# An antibody Fv against a nattectin-like lectin from Neocloeon triangulifer

The surface covered by this antibody was largely helical and rich in acidic side chains, with hydrophobic residues between them and a short strand and loop alongside. It belonged to the galactose-specific nattectin-like lectin of Neocloeon triangulifer. All structures and binding effects described here came from computational prediction, not from experiments.

Target sequence: MKTKGATLIILCICIAGFLPGNGKADSAIGAVVELMISNCVKVYDRLNIGVTETGTYLFTTQYLTWDEARQYCKGLGLELATTDTKLKTDVIFEEALDKFKNETARFWTSGSDKGRKPGKFFWSNGNALNESLWLSGQPKNVNDKEPSCITLRKGGLGDCPCSVRRRTVCEYIE

Starting Fv: VH: QVQLLESGAVLARPGTSVKISCKASGFSITKYGMHWVKQRPGQGLEWIGGNSPYTGEIMYDPKFQGRVTITADTSTSTVFMELSSLRSEDTAVYYCARLGKYTPSYWGQGTLVTVSS VL: DIQMTQSPSSLSASVGDRVTITCKASQDRVSSLSWYQQKPEKAPKSLIYYTSYLQDGVPSRFSGSGSGTDYTLTISSLQPEDFATYYCLQSKDFPLTFGGGTKVEIK

Predicted starting complex, target first:
Amino acid sequence: MKTKGATLIILCICIAGFLPGNGKADSAIGAVVELMISNCVKVYDRLNIGVTETGTYLFTTQYLTWDEARQYCKGLGLELATTDTKLKTDVIFEEALDKFKNETARFWTSGSDKGRKPGKFFWSNGNALNESLWLSGQPKNVNDKEPSCITLRKGGLGDCPCSVRRRTVCEYIE
Amino acid sequence: QVQLLESGAVLARPGTSVKISCKASGFSITKYGMHWVKQRPGQGLEWIGGNSPYTGEIMYDPKFQGRVTITADTSTSTVFMELSSLRSEDTAVYYCARLGKYTPSYWGQGTLVTVSS
Amino acid sequence: DIQMTQSPSSLSASVGDRVTITCKASQDRVSSLSWYQQKPEKAPKSLIYYTSYLQDGVPSRFSGSGSGTDYTLTISSLQPEDFATYYCLQSKDFPLTFGGGTKVEIK
Repeated sequence: MKTKGATLIILCICIAGFLPGNGKADSAIGAVVELMISNCVKVYDRLNIGVTETGTYLFTTQYLTWDEARQYCKGLGLELATTDTKLKTDVIFEEALDKFKNETARFWTSGSDKGRKPGKFFWSNGNALNESLWLSGQPKNVNDKEPSCITLRKGGLGDCPCSVRRRTVCEYIE
Repeated sequence: QVQLLESGAVLARPGTSVKISCKASGFSITKYGMHWVKQRPGQGLEWIGGNSPYTGEIMYDPKFQGRVTITADTSTSTVFMELSSLRSEDTAVYYCARLGKYTPSYWGQGTLVTVSS
Repeated sequence: DIQMTQSPSSLSASVGDRVTITCKASQDRVSSLSWYQQKPEKAPKSLIYYTSYLQDGVPSRFSGSGSGTDYTLTISSLQPEDFATYYCLQSKDFPLTFGGGTKVEIK
């Protein structure tokens, strides 16, 4: 654990312990606390970096919609991870498992059918999804009411409505 | 193509040192783990030591700690292993290898070191 | 340290036989396990990396599987060129550790 990360985690705990019950509208204290919490989340997320032979990946602690996740990664100078091969899906999930110890975890990737016919999934790099990467029984949330987005899961890919909140994996641009 | 080419066979006396080289081509030795592996005649494979491509740290098996030094010259793409205080049980073939956690492995041809009294 | 127990230490088989070799790890979820083939007087040849991924140029009769502590190399139909010694290697944690080897001999 890096010294900066450990120090900021301690600071976040102390601030949360003194947090008033008031909302943002009542004082400048609420705005300062909101900014401090946001900075703590950014620093804490950076402790969840997996360096691998297929790339470097950042795993978030917070749950976001797909659009929020995409903006979160971009705000850090990263991209939502593109899990377009069997090897990348296995490697990235193994790193996530090492950090969270949760075999049922799901992470937003760059894949979606947004702006396309329902069920036509593409990655952020413009390439079509390789259908062999779906877990058995996936996708299962494709419909004409709202777009579906790809999640990384143990053993492969699944989909969720893009409006659902999930953890996120960002990929470092090399 | 990935290739690992080791230096030639060595005949050495007990108590001396040997330094063998492994020249890599087809990849950057700074991006992969480079390792040394020992095999005595008729015996299995035994890991000696290697580096982490992520931290640059060099790790050694405790059995060899203190007698082995692994170094690299990135400008010539060459990894070295120096084994000191040679004993008769150090007679073996020494392989350099690129050993990946998530990627294919590659081996040098082996260097025979013979320690004779 | 992760210990790798490879079995059997040797076996005899005929061409066309299905051969199964196992490695058992002393720790759970090794996953970063590879398999090597070695013929006398030759360097090891890489077969499988990361449990089940076939290295380029390796015949499809070779396959790897496993999870947790138990890992398996399978040769679906043994060929004359497959008589050799086979080793597993865990590369999850330092020190890296090899299995003891399995010599596959012609019956």

Residues were numbered sequentially along each chain, not by an antibody numbering scheme. At the start, the heavy-chain CDR-H3 loop lay against target Glu53 and reached Val91 and Glu95, while CDR-H2 met target Val51 and Thr52. The light chain covered the target's helical stretch from Lys86 to Asp98. Each step was compared with the reference, the best design up to that point.

## Step 1. Heavy-chain T103N

Heavy-chain T103N, in CDR-H3, lowered predicted affinity. Thr103 had packed against target Glu53 and hydrogen-bonded to it through both backbone and side chain. Asparagine is also polar, but its different reach may have spoiled that fit. The variant could not be placed reliably on the target.

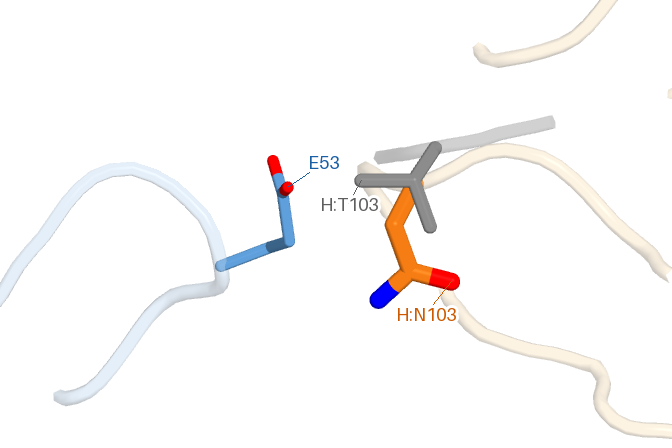
Heavy-chain T103N beside target Glu53, with the old side chain in gray, the new one in orange and target residues in blue. Throughout, dashed lines are the polar contacts of just the one model drawn; the description keeps to bonds found in a majority of the models.

## Step 2. Light-chain S31A

Light-chain S31A, in CDR-L1, scored below the reference. Ser31 had only grazed target Glu94, and the alanine variant had no dependable pose. Losing a hydroxyl near a carboxylate could have mattered, though so faint a contact explained little.

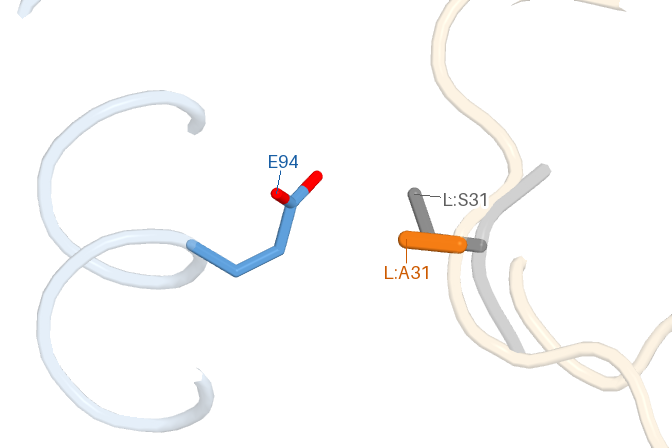
Light-chain S31A near target Glu94.

## Step 3. Light-chain S31N

Light-chain S31N was predicted to impair binding, and its placement was uncertain too. Asparagine kept a polar group available for target Glu94 but added bulk. Together with the alanine result, this suggested a preference for a small hydroxyl-bearing residue.

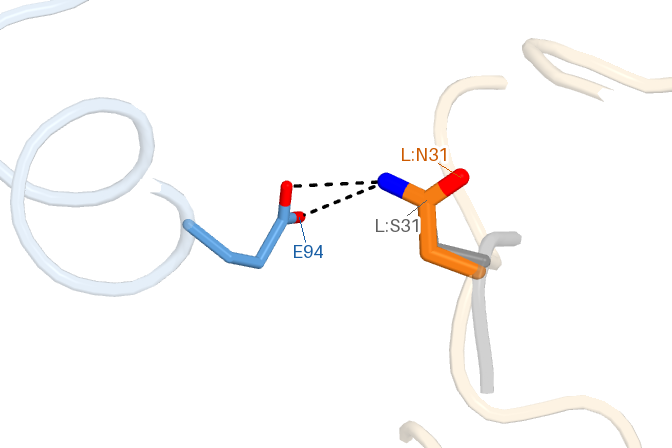
Light-chain S31N near target Glu94.

## Step 4. Heavy-chain K101P

With heavy-chain K101P, in CDR-H3, predicted affinity was lower. Lys101 had used its backbone to hydrogen-bond to target Glu53. Proline has no amide hydrogen and restricts the loop's shape, either of which might have disrupted that bond. No reliable pose emerged to settle the question.

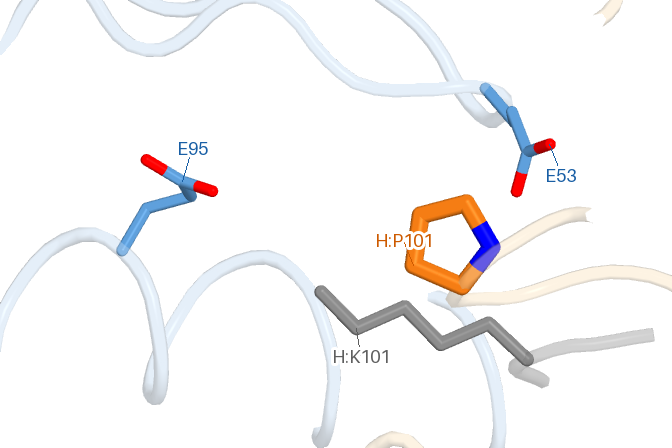
Heavy-chain K101P with target Glu53 and Glu95.

## Step 5. Heavy-chain Y102M

Heavy-chain Y102M, also in CDR-H3, scored below the reference. Tyr102 had packed on target Thr52 and Val91 and hydrogen-bonded to Glu95, while its backbone engaged Glu53. Methionine offered neither a flat ring nor a hydroxyl, a plausible reason why the variant lacked a well-defined pose.

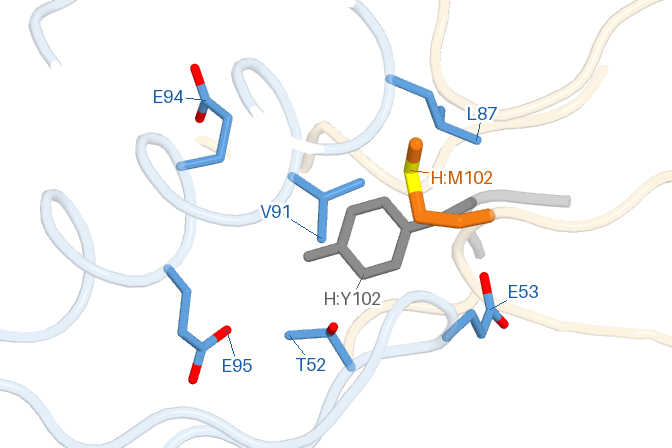
Heavy-chain Y102M among target Thr52, Glu53, Val91, Glu95 and their neighbors.

## Step 6. Heavy-chain T103Y

Predicted affinity fell with heavy-chain T103Y. Tyrosine retained a hydroxyl but carried it much farther from the backbone, and the complex was not modelled with confidence. As with asparagine, threonine's compact fit against target Glu53 was probably hard to reproduce.

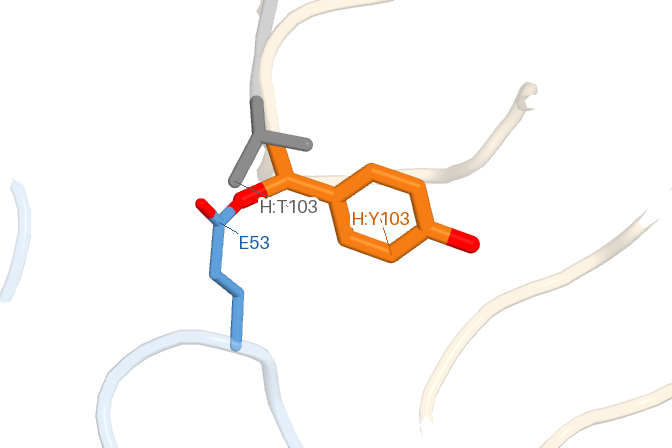
Heavy-chain T103Y beside target Glu53.

## Step 7. Heavy-chain Y102L

Heavy-chain Y102L was predicted to impair binding. Leucine could in principle pack against target Val91, but it could not replace tyrosine's hydrogen bond to Glu95. Its pose was unresolved, and hydrophobic character alone seemed insufficient here.

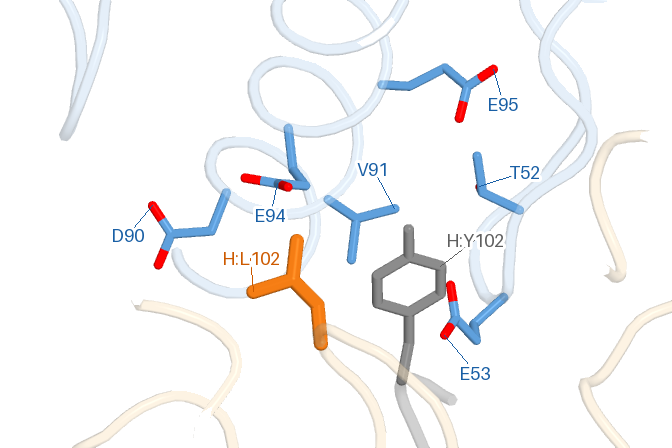
Heavy-chain Y102L among target Thr52, Glu53, Val91, Glu95 and their neighbors.

## Step 8. Heavy-chain Y102F

The heavy-chain Y102F variant scored below the reference and gave no trustworthy pose. This mutation kept the ring and removed only the hydroxyl, making it the clearest indication that the bond to target Glu95 mattered.

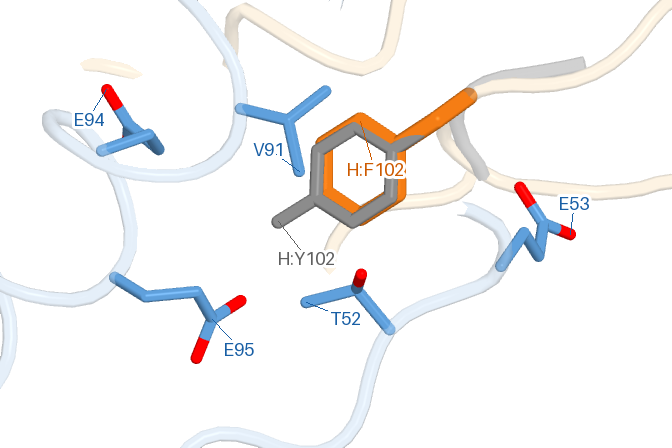
Heavy-chain Y102F laid onto the earlier design's pose, with target Thr52, Glu53, Val91, Glu94 and Glu95.

## Step 9. Light-chain K92R

Light-chain K92R, in CDR-L3, had lower predicted affinity. Lys92 had made only marginal contact with target Asp98, and arginine preserved the positive charge. With the variant's placement in doubt, the contacts did not explain the loss. The starting design remained the reference.

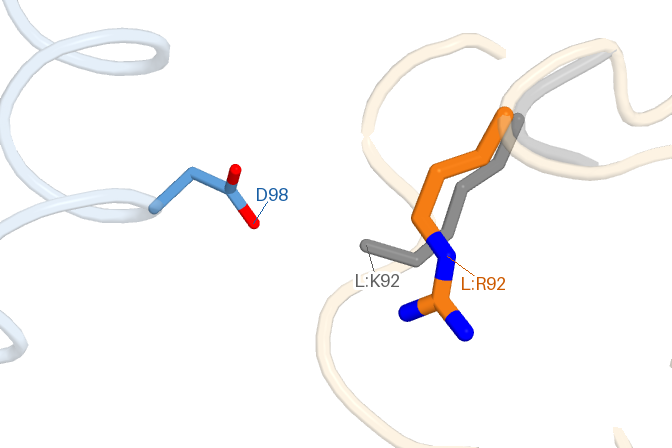
Light-chain K92R near target Asp98.

## Step 10. Light-chain D93K

Light-chain D93K, in CDR-L3, was predicted to improve binding and became the reference. Neither aspartate nor lysine touched the target consistently. Elsewhere, light-chain Arg29 and Tyr50 gained hydrogen bonds to the backbones of target Glu94 and Asp90, respectively, while light-chain Tyr53 lost its bond to the backbone of Leu87. Reversing a negative charge may have helped at a distance, given the acidic surface.

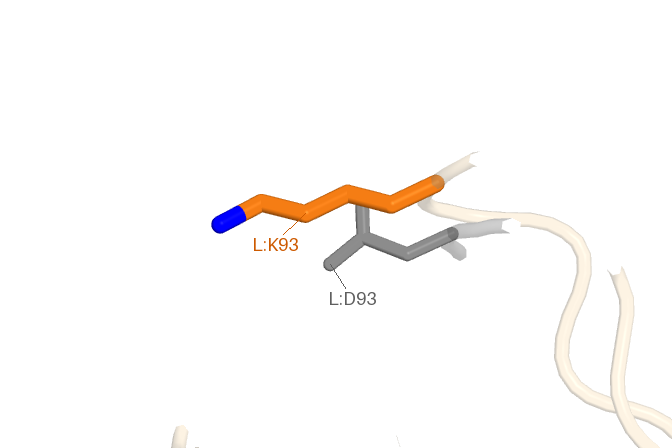
Light-chain D93K, with no target residue close enough to be drawn.

## Step 11. Heavy-chain Y54F

Predicted affinity was higher with heavy-chain Y54F, in CDR-H2, and the mutation was carried forward. In the reference, Tyr54 had packed on target Val51 and Thr52 and hydrogen-bonded to Glu53. Phenylalanine kept the packing without that bond. The pose shifted, and heavy-chain Tyr102 gained packing against target Glu95. The ring appeared to be the useful part here, and dropping the hydroxyl may have let the antibody settle differently.

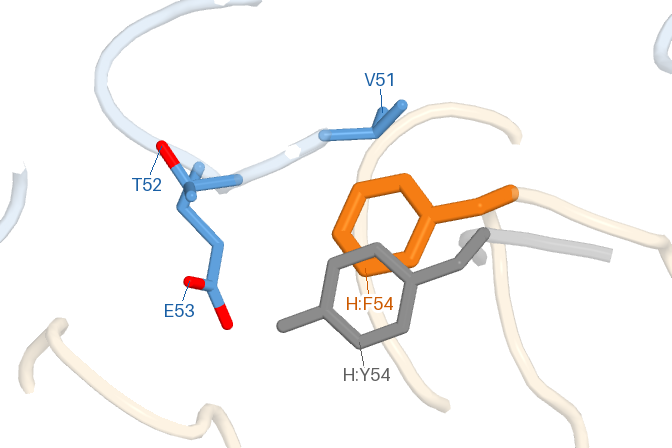
Heavy-chain Y54F with target Val51, Thr52 and Glu53, the old binder laid onto the new pose.

## Step 12. Heavy-chain Y102R

Heavy-chain Y102R scored far below the reference. Tyr102 had by then packed on target Thr52, Val91, Glu94 and Glu95, still hydrogen-bonding to Glu95. Arginine might have paired with those glutamates, yet no convincing pose resulted. All the replacements tried here suggested that the site needed ring and hydroxyl together.

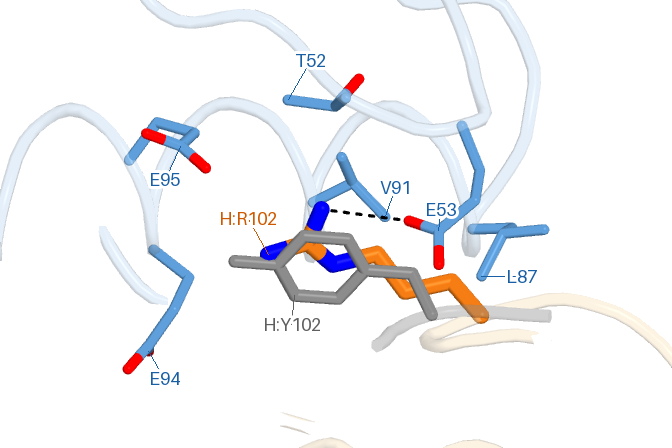
Heavy-chain Y102R among target Thr52, Val91, Glu94, Glu95 and their neighbors.

## Step 13. Light-chain Y50R

Light-chain Y50R, in CDR-L2, was predicted to impair binding severely. Tyr50 had rested on target Leu87, Asp90 and Val91 and hydrogen-bonded to the Asp90 backbone. The variant's pose was uncertain, but a flexible, charged side chain probably suited this partly hydrophobic patch less well than a ring.

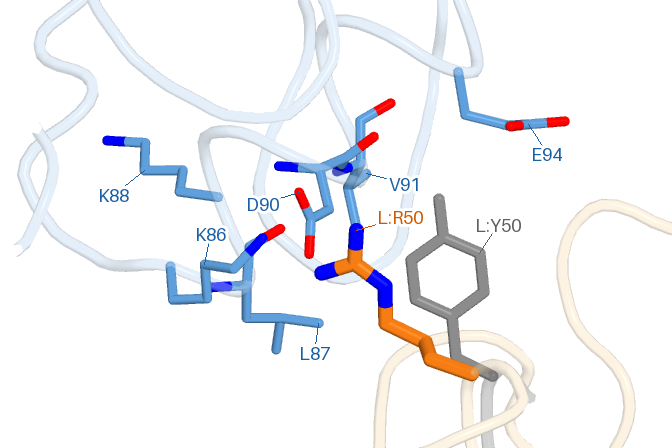
Light-chain Y50R laid onto the earlier design's pose, near target Leu87, Asp90, Val91 and their neighbors.

## Step 14. Light-chain Y53F

With light-chain Y53F, also in CDR-L2, predicted affinity was much lower. Tyr53 had packed on target Leu87 and hydrogen-bonded to Asp90 and the Lys86 backbone. Phenylalanine could not supply those bonds, which likely explained why it yielded no settled pose. The same chemical change had been favored at heavy-chain position 54, so a hydroxyl's value depended on its surroundings.

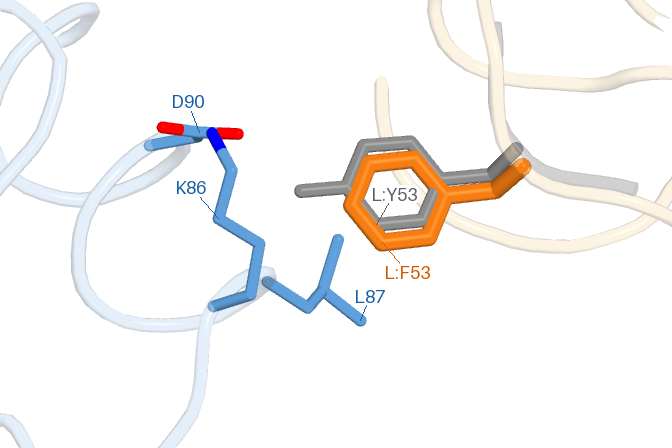
Light-chain Y53F with target Lys86, Leu87 and Asp90.

## Step 15. Heavy-chain E57R

Heavy-chain E57R, in CDR-H2, scored above the reference and replaced it. Glu57 had packed on target Ile37, whereas arginine lay against Glu34 and formed a salt bridge with it. The pose shifted again: heavy-chain Met34, Asn51 and Ile58 gained packing on target Phe18, and heavy-chain Tyr102 lost its packing on Glu95. The charge reversal, the new hydrophobic contacts or both could have accounted for the gain.

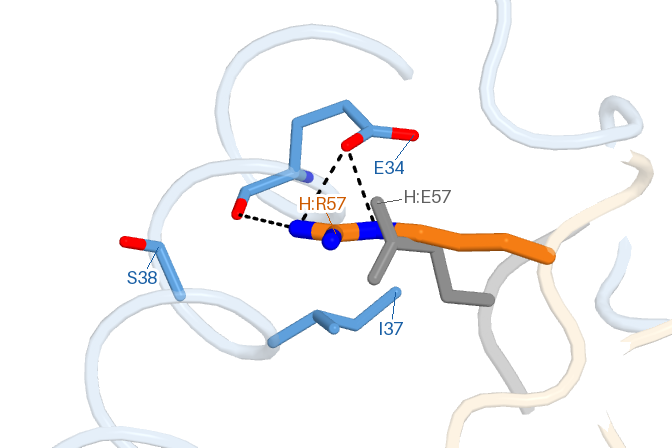
Heavy-chain E57R with target Glu34, Ile37 and Ser38.

## Step 16. Heavy-chain R57K and G100P

Together, heavy-chain R57K in CDR-H2 and G100P in CDR-H3 raised predicted affinity, and both were kept. Lys57 gave up the salt bridge to target Glu34 and only brushed Gly17 and Leu19. Pro100 packed on target Glu53, which glycine had scarcely reached. Heavy-chain Tyr32 and Tyr102 also gained packing on Glu53, and Phe54 on target Val41. Proline may have stiffened the loop in a useful shape, but neither mutation was tested alone, so the credit could not be divided.

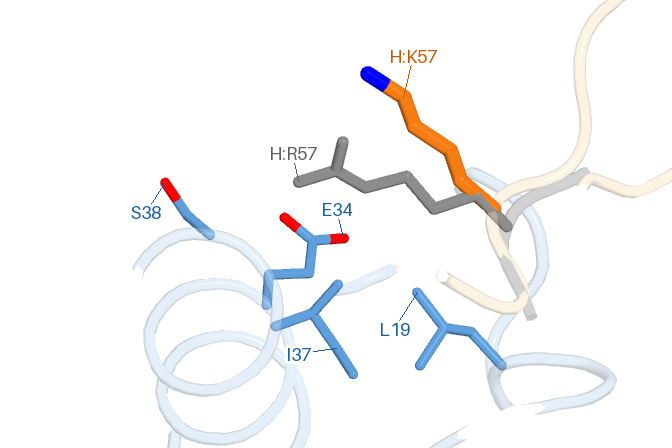
Heavy-chain R57K with target Leu19, Glu34, Ile37 and Ser38.

## The resulting design

The step 16 design was the best overall, scoring far above the start with a confidently predicted interface. It carried light-chain D93K and heavy-chain Y54F, E57K and G100P.

Final Fv: VH: QVQLLESGAVLARPGTSVKISCKASGFSITKYGMHWVKQRPGQGLEWIGGNSPFTGKIMYDPKFQGRVTITADTSTSTVFMELSSLRSEDTAVYYCARLPKYTPSYWGQGTLVTVSS VL: DIQMTQSPSSLSASVGDRVTITCKASQDRVSSLSWYQQKPEKAPKSLIYYTSYLQDGVPSRFSGSGSGTDYTLTISSLQPEDFATYYCLQSKKFPLTFGGGTKVEIK

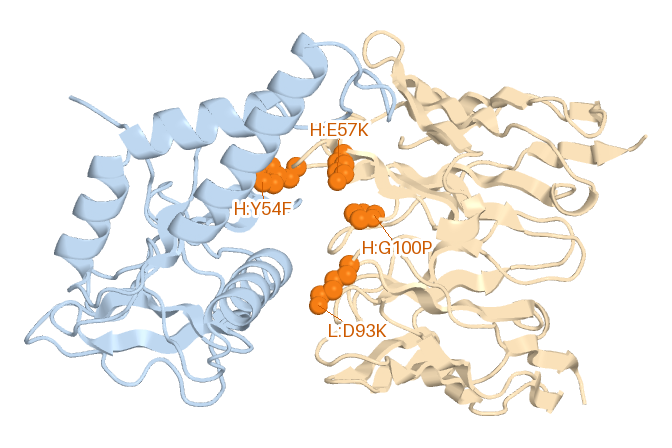
The whole final complex, with the target in pale blue, the binder in pale orange and side chains that differ from the start as orange spheres.

## What the predictions favored

On the helical surface, the predictions favored tyrosines that both packed and hydrogen-bonded: heavy-chain Tyr102 at target Val91 and Glu95, and light-chain Tyr50 and Tyr53 around Leu87 and Asp90. In the final model, light-chain Arg29 formed salt bridges with target Glu94 and Asp98, Lys92 paired with Asp98, and the small Ser31 hydrogen-bonded to Glu94.

Target Glu53 was held by the backbone of heavy-chain residues 101 to 103, with compact Thr103 and Pro100 packed against it. A plain aromatic ring suited heavy-chain position 54, which ended up against target Val41, Tyr44 and Val51. Nearby, the CDR-H2 backbone bonded to target Gly17 and Leu19, and mostly hydrophobic heavy-chain residues surrounded Phe18. That last contact deserved caution, since it involved framework Ala72 and Val79, which are usually buried.

The predictions also favored basic over acidic residues at light-chain 93 and heavy-chain 57, although neither needed a salt bridge in the final design. They argued against trading the interface tyrosines at heavy-chain 102 and light-chain 50 for positive charge, removing the hydroxyls of heavy-chain Tyr102 or light-chain Tyr53, enlarging heavy-chain Thr103, replacing light-chain Ser31 or Lys92, and placing proline at heavy-chain 101.